# Design review: a minibinder for a Rhodospirillales HTH protein

The target was an HTH cro/C1-type domain-containing protein from Rhodospirillales.

Target sequence: MTNINFNNVINRLKAAGKIKSEADMGNLLGKGPSYVSSRKSKNRPPSLDALTHLAFNLEQDIQEFQDEAREGLASVEEWESASILWELQNEVFAVIRETVQRDRPEVFDRHPELKRMTSWIKD

Starting binder: MSKKRSSKSIAEFNREIFSIVDELADEVEEIMDEENLDVVDALPDVIKAVEDALANVKNPDIRGLRDVIIGFVARDLFKRRRARRR

Here is the predicted structure of the unmutated complex.
């Protein structure tokens, strides 16, 4: 029953300043600019592959932010944006863990870094 | 004290946060060593340490960053453990 809501994720990514449009979201999912609208019109959630790309892009963004912030360069607004991305990443991790455990357990054997990354914050 | 919009004020804000992060990572790493825990097993200790530290912080902008500070402590601990595998 736990699914990613495209509009909720898009609005939060916009609030964090990471995207301007649905088409930009497609890029974060490792897909084309029509991916989101196509999935929404068919009432289908993002695929596991798409969620994995999103999780990886969020991790990269958060790591880059941490590096900048340790240099003393991050504003309060940038910290608030990072908080949004962190909360979203935790939700994406939970969906990935559920999906892999339920449907595709071999994915964690093939991608041990994904297993480690998505297990940092437990339910 | 000057107006609160200087770059020095931004640097002090970041330094205060990472002083907390680094101190708590040291504290929790000691617990992990003593109890032979990995980072995932130690996450309750991270959360409690961050909550206790933030209870003493006056700046509401820092206290509002609870979840991201938890994440940074956990990430720091993960990096420390990977460095030890060599």
């Amino acid at each position: 029953m736990t699914n990613i809501n495209f509009n909720n994720v898009i609005n939060r990514l916009k609030a964090a300043g990471k995207i301007k449009s649905e088409a930009d979201m497609g890029n974060l999912l490792g897909k084309g600019p029509s991916y989101v609208s196509s999935r929404k019109s068919k009432n289908r959630p993002p695929s596991l592959d798409a969620l994995t790309h999103l999780a990886f892009n969020l991790e990269q963004d958060i790591q880059e932010f941490q590096d900048e912030a340790r240099e003393g360069l991050a504003s309060v607004e940038e910290w608030e944006s990072a908080s949004i991305l962190w909360e979203l990443q935790n939700e994406v991790f939970a969906v990935i863990r559920e999906t892999v455990q339920r449907d595709r357990p071999e994915v964690f054997d093939r991608h041990p870094e994904l297993k480690r990354m998505t297990s940092w914050i437990k339910d | 004290m000057s107006k609160k919009r200087s770059s020095k004020s931004i640097a002090e804000f970041n330094r205060e946060i990472f002083s907390i992060v680094d101190e708590l990572a040291d504290e929790v790493e000691e617990i992990m060593d003593e109890e032979n825990l990995d980072v995932v097993d130690a996450l309750p200790d991270v959360i409690k340490a961050v909550e206790d530290a933030l209870a003493n912080v006056k700046n509401p902008d820092i206290r509002g960053l609870r979840d991201v500070i938890i994440g940074f402590v956990a990430r720091d601990l993960f990096k420390r453990r990977r460095a030890r595998r060599r």

All structures and binding effects described here came from prediction, not from measurement.

Trial 1. With tryptophan in place of the binder's Asn14 and tyrosine in place of Lys79, the predicted hold on the target was far looser than the starting design's. No reliable bound arrangement emerged. Asn14, in helix 1, had hydrogen-bonded to the target's Trp79 and the backbone of Gly72 and Ala74, a setting probably too tight for tryptophan. Lys79, in helix 3, had bonded to target Gln63.

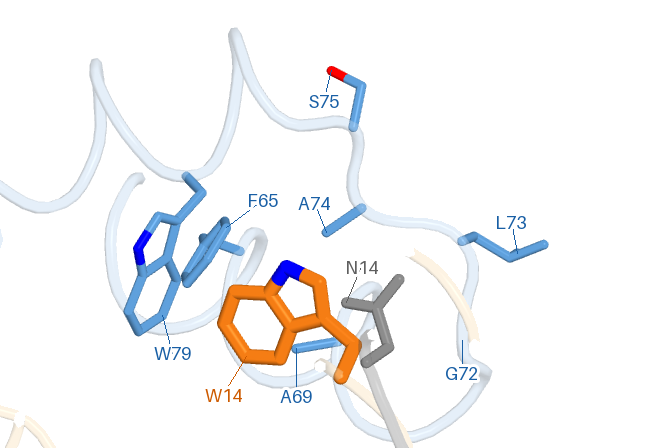
Tryptophan in place of Asn14 near target Ala69, Gly72, Ala74 and Trp79, with the old side chain gray, the new one orange and target residues blue. Here and below, any dashes link polar atoms that lie close in one sampled model; the discussion ignores those that don't recur across predictions.

Trial 2. Aspartate in place of Ile10 and tryptophan in place of Val68 looked like a wash in silico. Position 10 stayed at the interface's edge. In helix 3, Trp68 kept valine's contacts with target Trp79 and Ser83 and added Phe65, Ala82 and Trp86. The binder's Phe13 and Asn14 lost some contacts, perhaps offsetting that gain, and the starting design was retained.

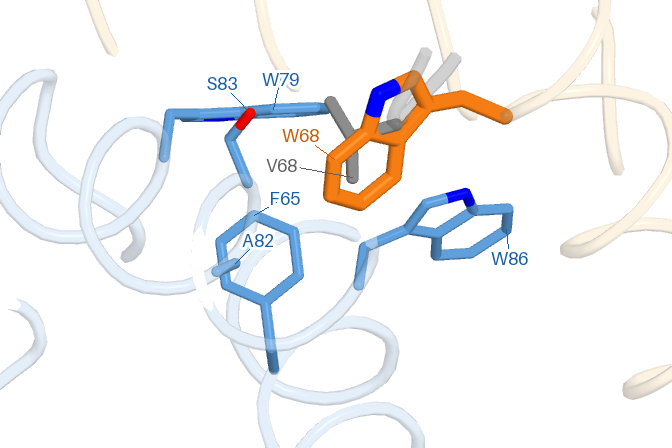
Tryptophan in place of Val68, with target Phe65, Trp79, Ala82, Ser83 and Trp86.

Trial 3. The variant with threonine in place of Ile10 and asparagine in place of Asp67 gained a great deal of predicted affinity and became the best design so far. The contacts did not explain why. Thr10 grazed the target's Gly72–Ser75 loop as isoleucine had, and position 67 went from a backbone hydrogen bond with target Trp86 to light contact with Trp86 and Glu87. Removing a negative charge near that glutamate may have helped.

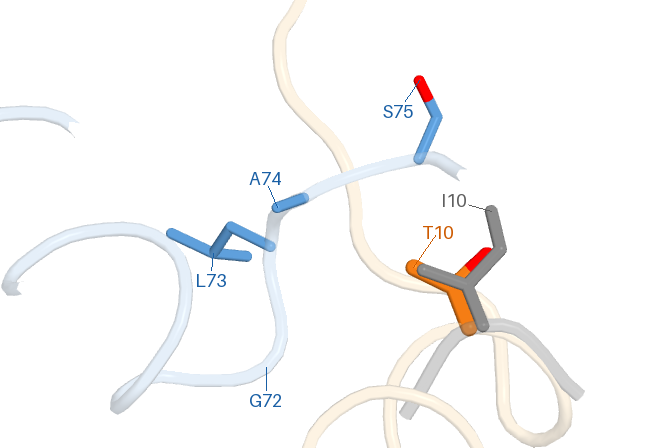
Threonine in place of Ile10, with target Gly72, Leu73, Ala74 and Ser75.

Trial 4. Lysine in place of both Phe18 and Arg82 produced far looser predicted binding than the best design so far. The complex could not be modelled reliably. Phe18, in helix 1, had rested against target Gln66, Ala69, Arg70 and Trp79, where lysine would remove an aromatic face and bring positive charge near an arginine. Arg82 had formed a salt bridge with target Glu113.

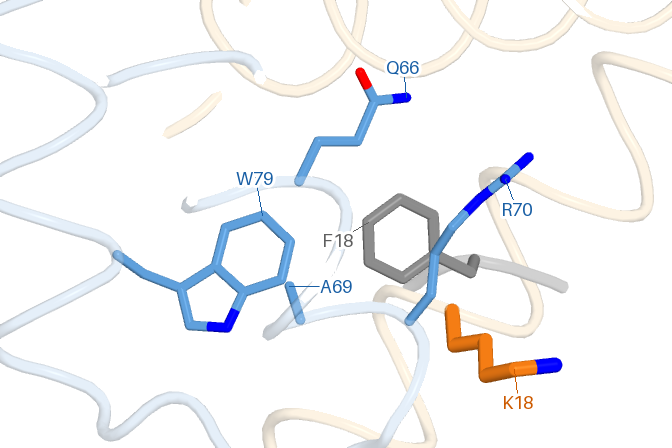
Lysine in place of Phe18, with target Gln66, Ala69, Arg70 and Trp79.

Trial 5. With lysine in place of Phe72 and arginine in place of Lys79, predicted recognition of the target was much poorer. Phe72, in helix 3, had lain against target Phe65, Gln66 and Trp79. Lysine kept only Gln66 and sat near the like-charged Arg70, plausibly a poor exchange for aromatic packing. Arg79 only brushed target Gln63, and the binder's Arg75 lost its bonds to Gln63 and Gln66, though it gained one to Gln89.

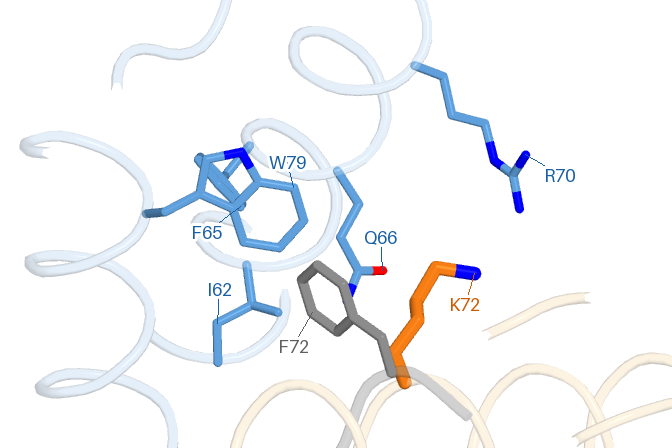
Lysine in place of Phe72, with target Ile62, Phe65, Gln66, Arg70 and Trp79.

Trial 6. When isoleucine in place of Val21, glutamate in place of Asp76 and lysine in place of Arg82 were modelled, the complex was essentially unaffected, and none was kept. The longer Glu76 formed a salt bridge with target Arg70, while Ile21 and Lys82 made no lasting contact. The new bridge may have balanced the one lost to target Glu113. Tolerance of Lys82 here suggested that Lys18 had been the greater problem in trial 4.

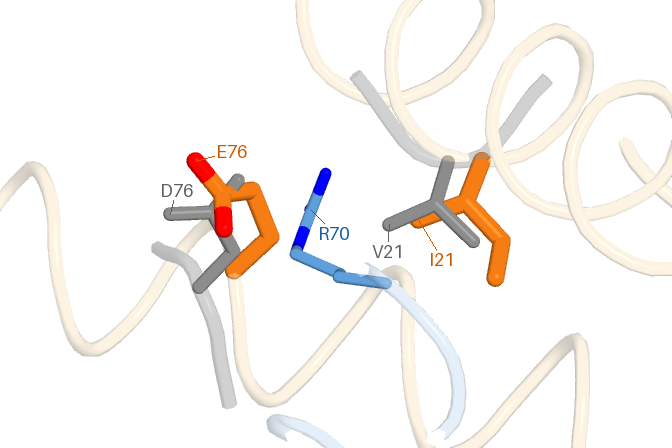
Glutamate in place of Asp76 and isoleucine in place of Val21, with target Arg70.

Trial 7. With threonine in place of Ser6, arginine in place of Asn14 and tyrosine in place of Phe18, the computed hold was far looser than that of the best design so far. No dependable placement was found. Ser6, in the N-terminal loop, had bonded to the backbone of target Gly72, and Asn14 to that of Ala74. Larger side chains may have crowded this loop, but the mutations could not be judged separately.

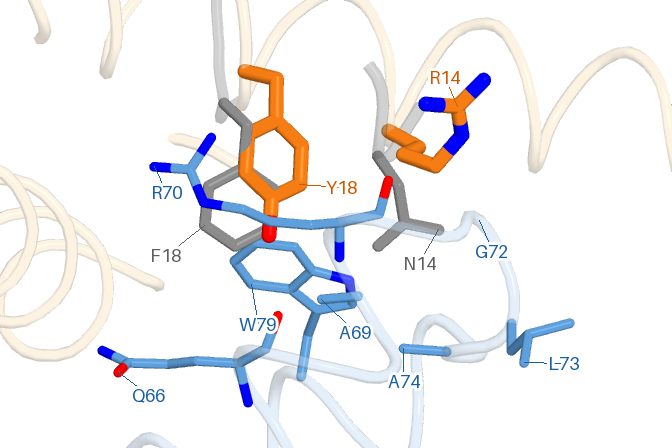
Arginine in place of Asn14 and tyrosine in place of Phe18, with target Gln66, Ala69, Arg70, Gly72, Leu73, Ala74 and Trp79.

Trial 8. Aspartate in place of Asn67 and leucine in place of Val68 looked like a downgrade in silico. Asp67 made a backbone bond to target Trp86 but restored the negative charge near Glu87. Leu68 reached target Ala82 and Trp86, kept Trp79 and let go of Ser83. The binder's Asp61 and Arg75 also lost contact with target Val76 and Ile62, respectively. The result was consistent with a preference for a neutral residue at 67, without establishing one.

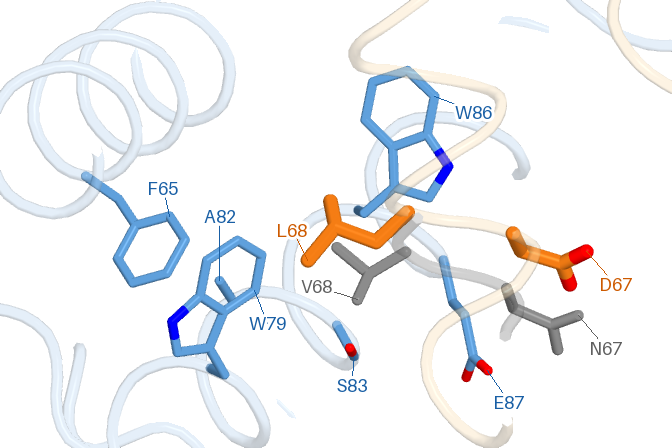
Leucine in place of Val68 and aspartate in place of Asn67, with target Phe65, Trp79, Ala82, Ser83, Trp86 and Glu87.

Trial 9. The variant with methionine in place of Phe72 and histidine in place of Arg75 lost much of its predicted affinity. Met72 kept phenylalanine's partners, so the visible damage lay at position 75. Arginine had formed a salt bridge with target Glu59, bonded to Gln63 and Gln66, and leaned on Ile62, Trp86 and Trp120. Histidine, shorter and mostly uncharged, managed only a hydrogen bond to Glu59 and contact with Trp120.

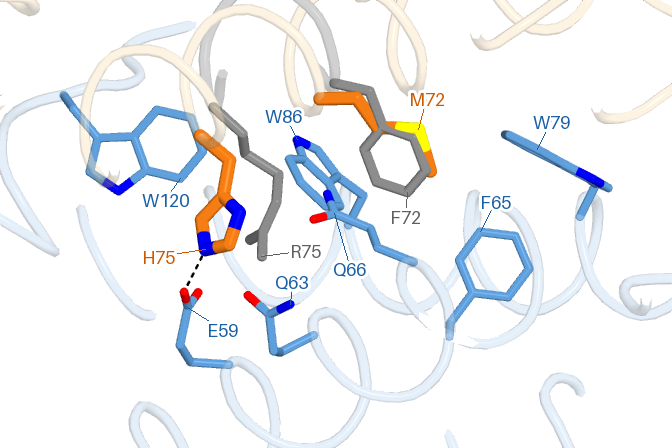
Histidine in place of Arg75 and methionine in place of Phe72, with target Glu59, Gln63, Phe65, Gln66, Trp79, Trp86 and Trp120.

Trial 10. Histidine in place of Lys4 and tyrosine in place of Phe13 produced far looser modelled binding. From the N-terminal loop, Lys4 had made salt bridges with target Glu68 and Glu78 and bonded to the backbone of Leu73; histidine held none of these. Tyr13 still lay against target Val76 and Trp79. The lost charge pairing seemed the likelier cause, although the added hydroxyl could also have had a cost.

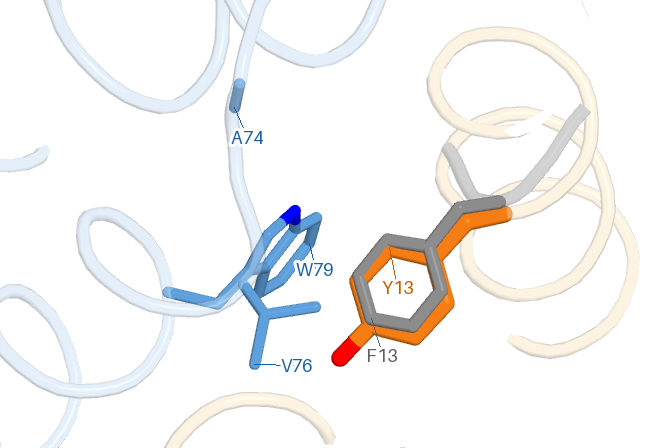
Tyrosine in place of Phe13, with target Ala74, Val76 and Trp79.

Trial 11. With lysine in place of Ala11 and alanine in place of Gly64, predicted recognition improved, giving a new best design so far. In helix 1, the longer Lys11 settled against target Gly72, which alanine had only skimmed. Position 64 made no steady target contact in either form, but alanine favors helices more than glycine does and may have steadied helix 3. Either mutation could have supplied the gain.

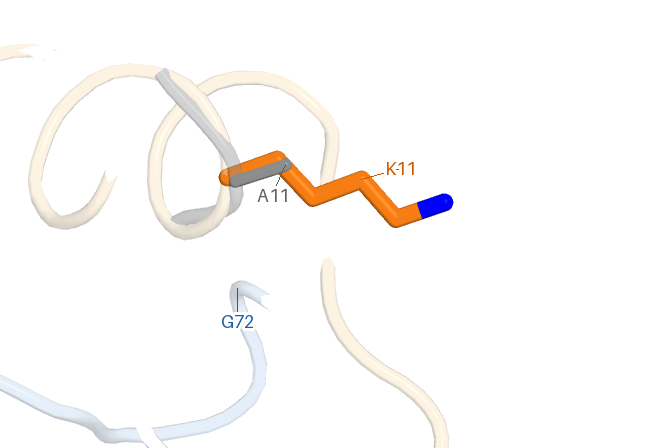
Lysine in place of Ala11, with target Gly72.

Trial 12. When arginine in place of Lys4, histidine in place of Phe18 and leucine in place of Phe78 were modelled, the complex was greatly destabilized. Its arrangement became too uncertain to read contacts from. Arginine preserved the charge at position 4, but histidine made position 18 more polar, and leucine removed the helix 3 ring that had rested on target Arg116 and Trp120. Weaker packing at those two sites was a plausible cause.

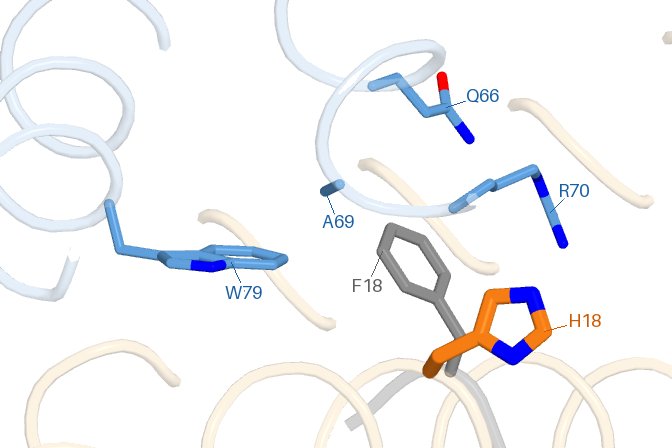
Histidine in place of Phe18, with target Gln66, Ala69, Arg70 and Trp79.

Trial 13. With proline in place of Lys11 and valine in place of Lys79, the predicted hold was far looser than that of the best design so far. The binder found no convincing position on the target. Proline lacks a backbone amide hydrogen and may have distorted helix 1 beside target Gly72. Valine's side chain could not supply the hydrogen bond that Lys79 had made to target Gln63.

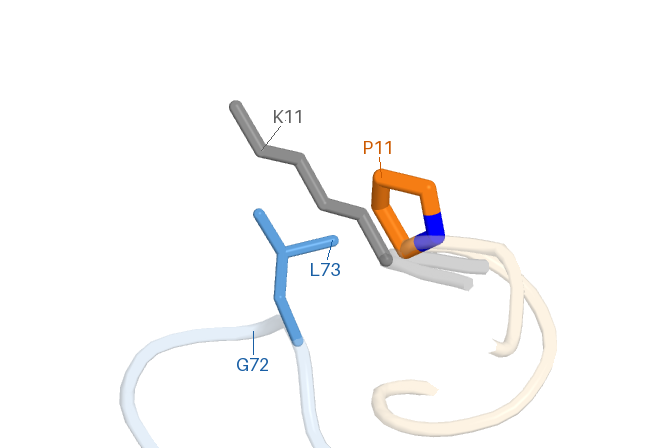
Proline in place of Lys11, with target Gly72 and Leu73.

Trial 14. Tyrosine in place of Arg5 and alanine in place of Asp22 looked like a severe downgrade in silico. Alanine removed the helix 1 salt bridge to target Arg70. Arg5 had only grazed target Leu73, but Tyr5 made no steady contact, and the neighboring Lys4 lost its hold on target Leu73 and Glu78. Both the missing bridge and the disturbed N-terminal loop may have mattered.

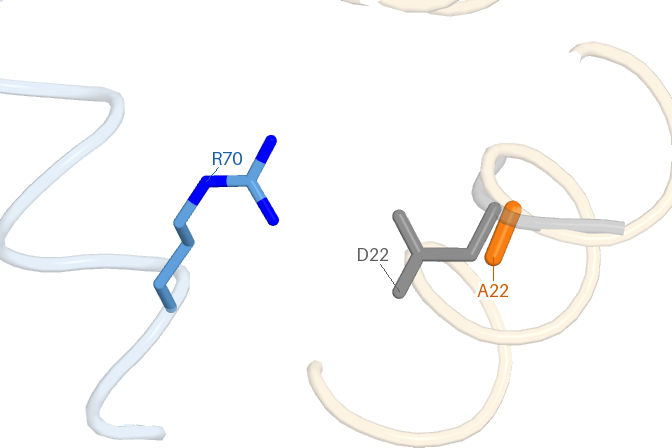
Alanine in place of Asp22, with target Arg70.

Trial 15. The variant with glutamine in place of Ser6 and isoleucine in place of Gly71 lost a large amount of predicted affinity. Gln6 still touched target Leu73 but lacked serine's bond to the Gly72 backbone. Ile71 added contacts with target Trp120 and Ile121, while the binder's Lys11 lost Gly72 and its Arg75 lost Ile62. Despite some new polar contacts elsewhere, the extra bulk may have shifted the binder unfavorably.

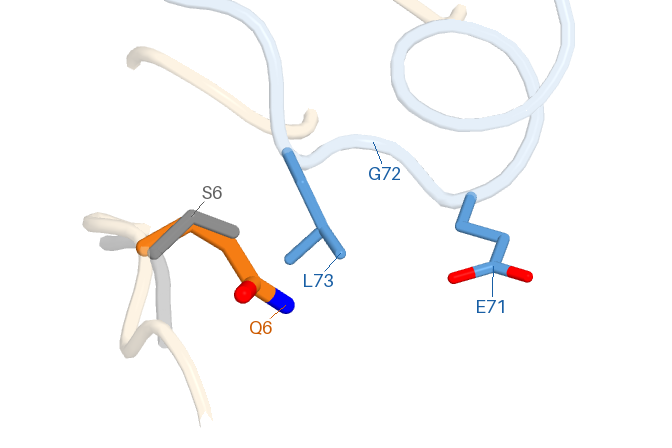
Glutamine in place of Ser6, with target Glu71, Gly72 and Leu73.

Trial 16. Aspartate in place of Phe18 and glutamate in place of Asp22 produced far looser computed binding. Asp18 formed a salt bridge with target Arg70 but gave up the ring's contacts with Gln66, Ala69 and Trp79. Glu22 lost its own bridge to Arg70, and the binder's Lys4 slipped off target Leu73. Charge pairing at position 18 appeared to be a poor substitute for hydrophobic burial.

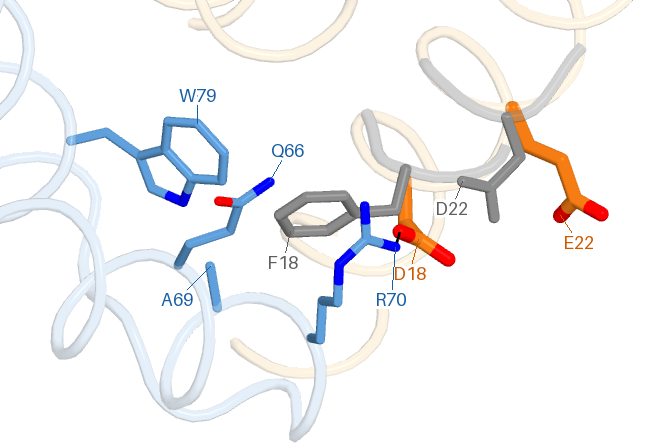
Aspartate in place of Phe18 and glutamate in place of Asp22, with target Gln66, Ala69, Arg70 and Trp79.

Trial 17. With serine in place of Met1, alanine in place of Val40 and isoleucine in place of Val68, predicted recognition improved, and this became the best design so far. Ile68 kept valine's contacts with target Trp79, Ala82 and Ser83 and added Trp86, while the binder's Asp76 gained a salt bridge to target Arg70. Ser1 made no lasting contact, and Ala40, in helix 2, drew back from target Trp120 and Lys122. Isoleucine's fuller fit was a plausible contributor, though it was never tested alone.

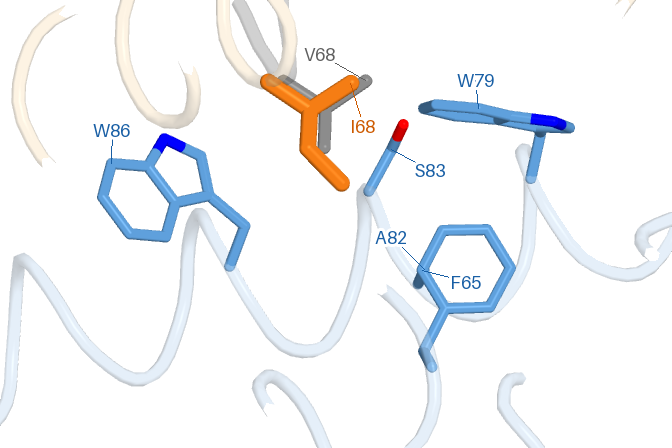
Isoleucine in place of Val68, with target Phe65, Trp79, Ala82, Ser83 and Trp86.

Trial 18. When isoleucine in place of Asn14, arginine in place of Asn67 and isoleucine in place of Phe72 were modelled, the complex was strongly destabilized. No trustworthy bound structure resulted. Isoleucine could not reproduce Asn14's hydrogen bonds to target Ala74 and Trp79, and at position 72 it removed the ring beside target Phe65 and Trp79. Arginine added bulk and charge near target Trp86. Any of these could have contributed.

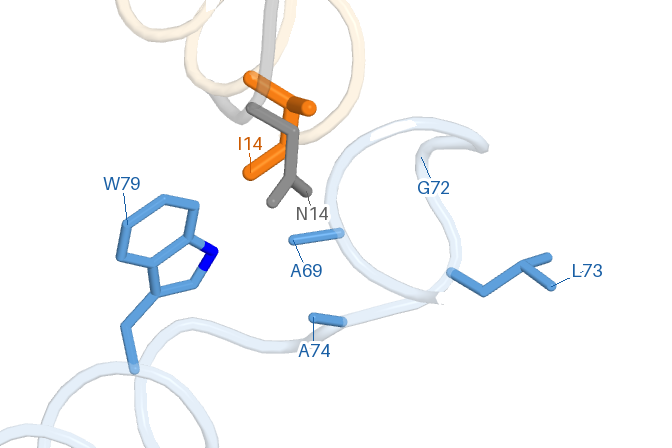
Isoleucine in place of Asn14, with target Ala69, Gly72, Leu73, Ala74 and Trp79.

Trial 19. With alanine in place of Thr10 and arginine in place of Lys79, the predicted hold was looser than that of the best design so far. Arg79 kept the hydrogen bond to target Gln63. Ala10 skimmed less of the target's loop, and the binder's Lys4 lost its links to target Glu68 and Leu73. Threonine may therefore have helped position the N-terminal loop despite its own light contacts.

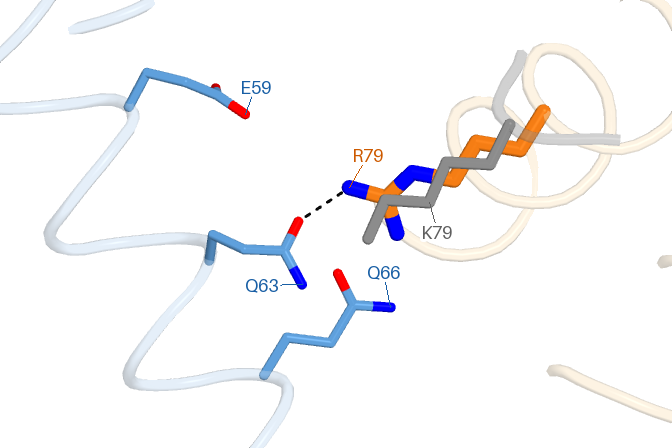
Arginine in place of Lys79, with target Glu59, Gln63 and Gln66.

The best design overall came from trial 17 and was predicted to bind far better than the start, with a confidently modelled interface. It carried Ser1, Thr10, Lys11, Ala40, Ala64, Asn67 and Ile68.

Final binder: SSKKRSSKSTKEFNREIFSIVDELADEVEEIMDEENLDVADALPDVIKAVEDALANVKNPDIRALRNIIIGFVARDLFKRRRARRR

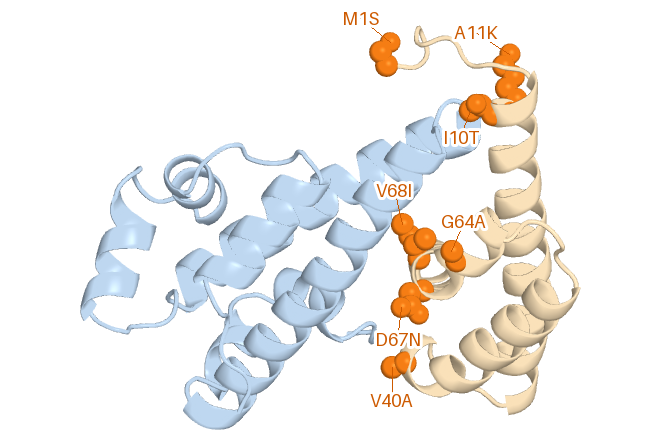
The whole final complex, with the target pale blue, the binder pale orange and side chains that differ from the start as orange spheres.

Since mutations were always tested in groups, the preferences at individual positions remained inferences. The predictions favored a hydrophobic core around the target's Trp79, supplied by the binder's Phe13, Ile17, Phe18, Leu65, Ile68 and Phe72, with Phe78 against target Trp120. Every variant that replaced Phe18 or Phe72 fared far worse. At position 68, isoleucine featured in an improvement, whereas the variants carrying leucine or tryptophan brought none.

Around that core, the predictions favored small hydrogen-bonding side chains, Ser6 and Asn14, at the target's Gly72–Ala74 loop, with Thr10 and Lys11 alongside. They also favored matched charges: the binder's Lys4 with target Glu68 and Glu78, Arg75 with Glu59, and Asp22 and Asp76 with Arg70. Lysine at 79 served target Gln63, and neutral asparagine appeared preferable to aspartate at 67. The changes to avoid, on these predictions, were larger or nonpolar residues at 14, polar or charged residues at 18, lysine at 72, histidine at 4 or 75, proline in helix 1, and mutations that pulled the N-terminal loop off the target.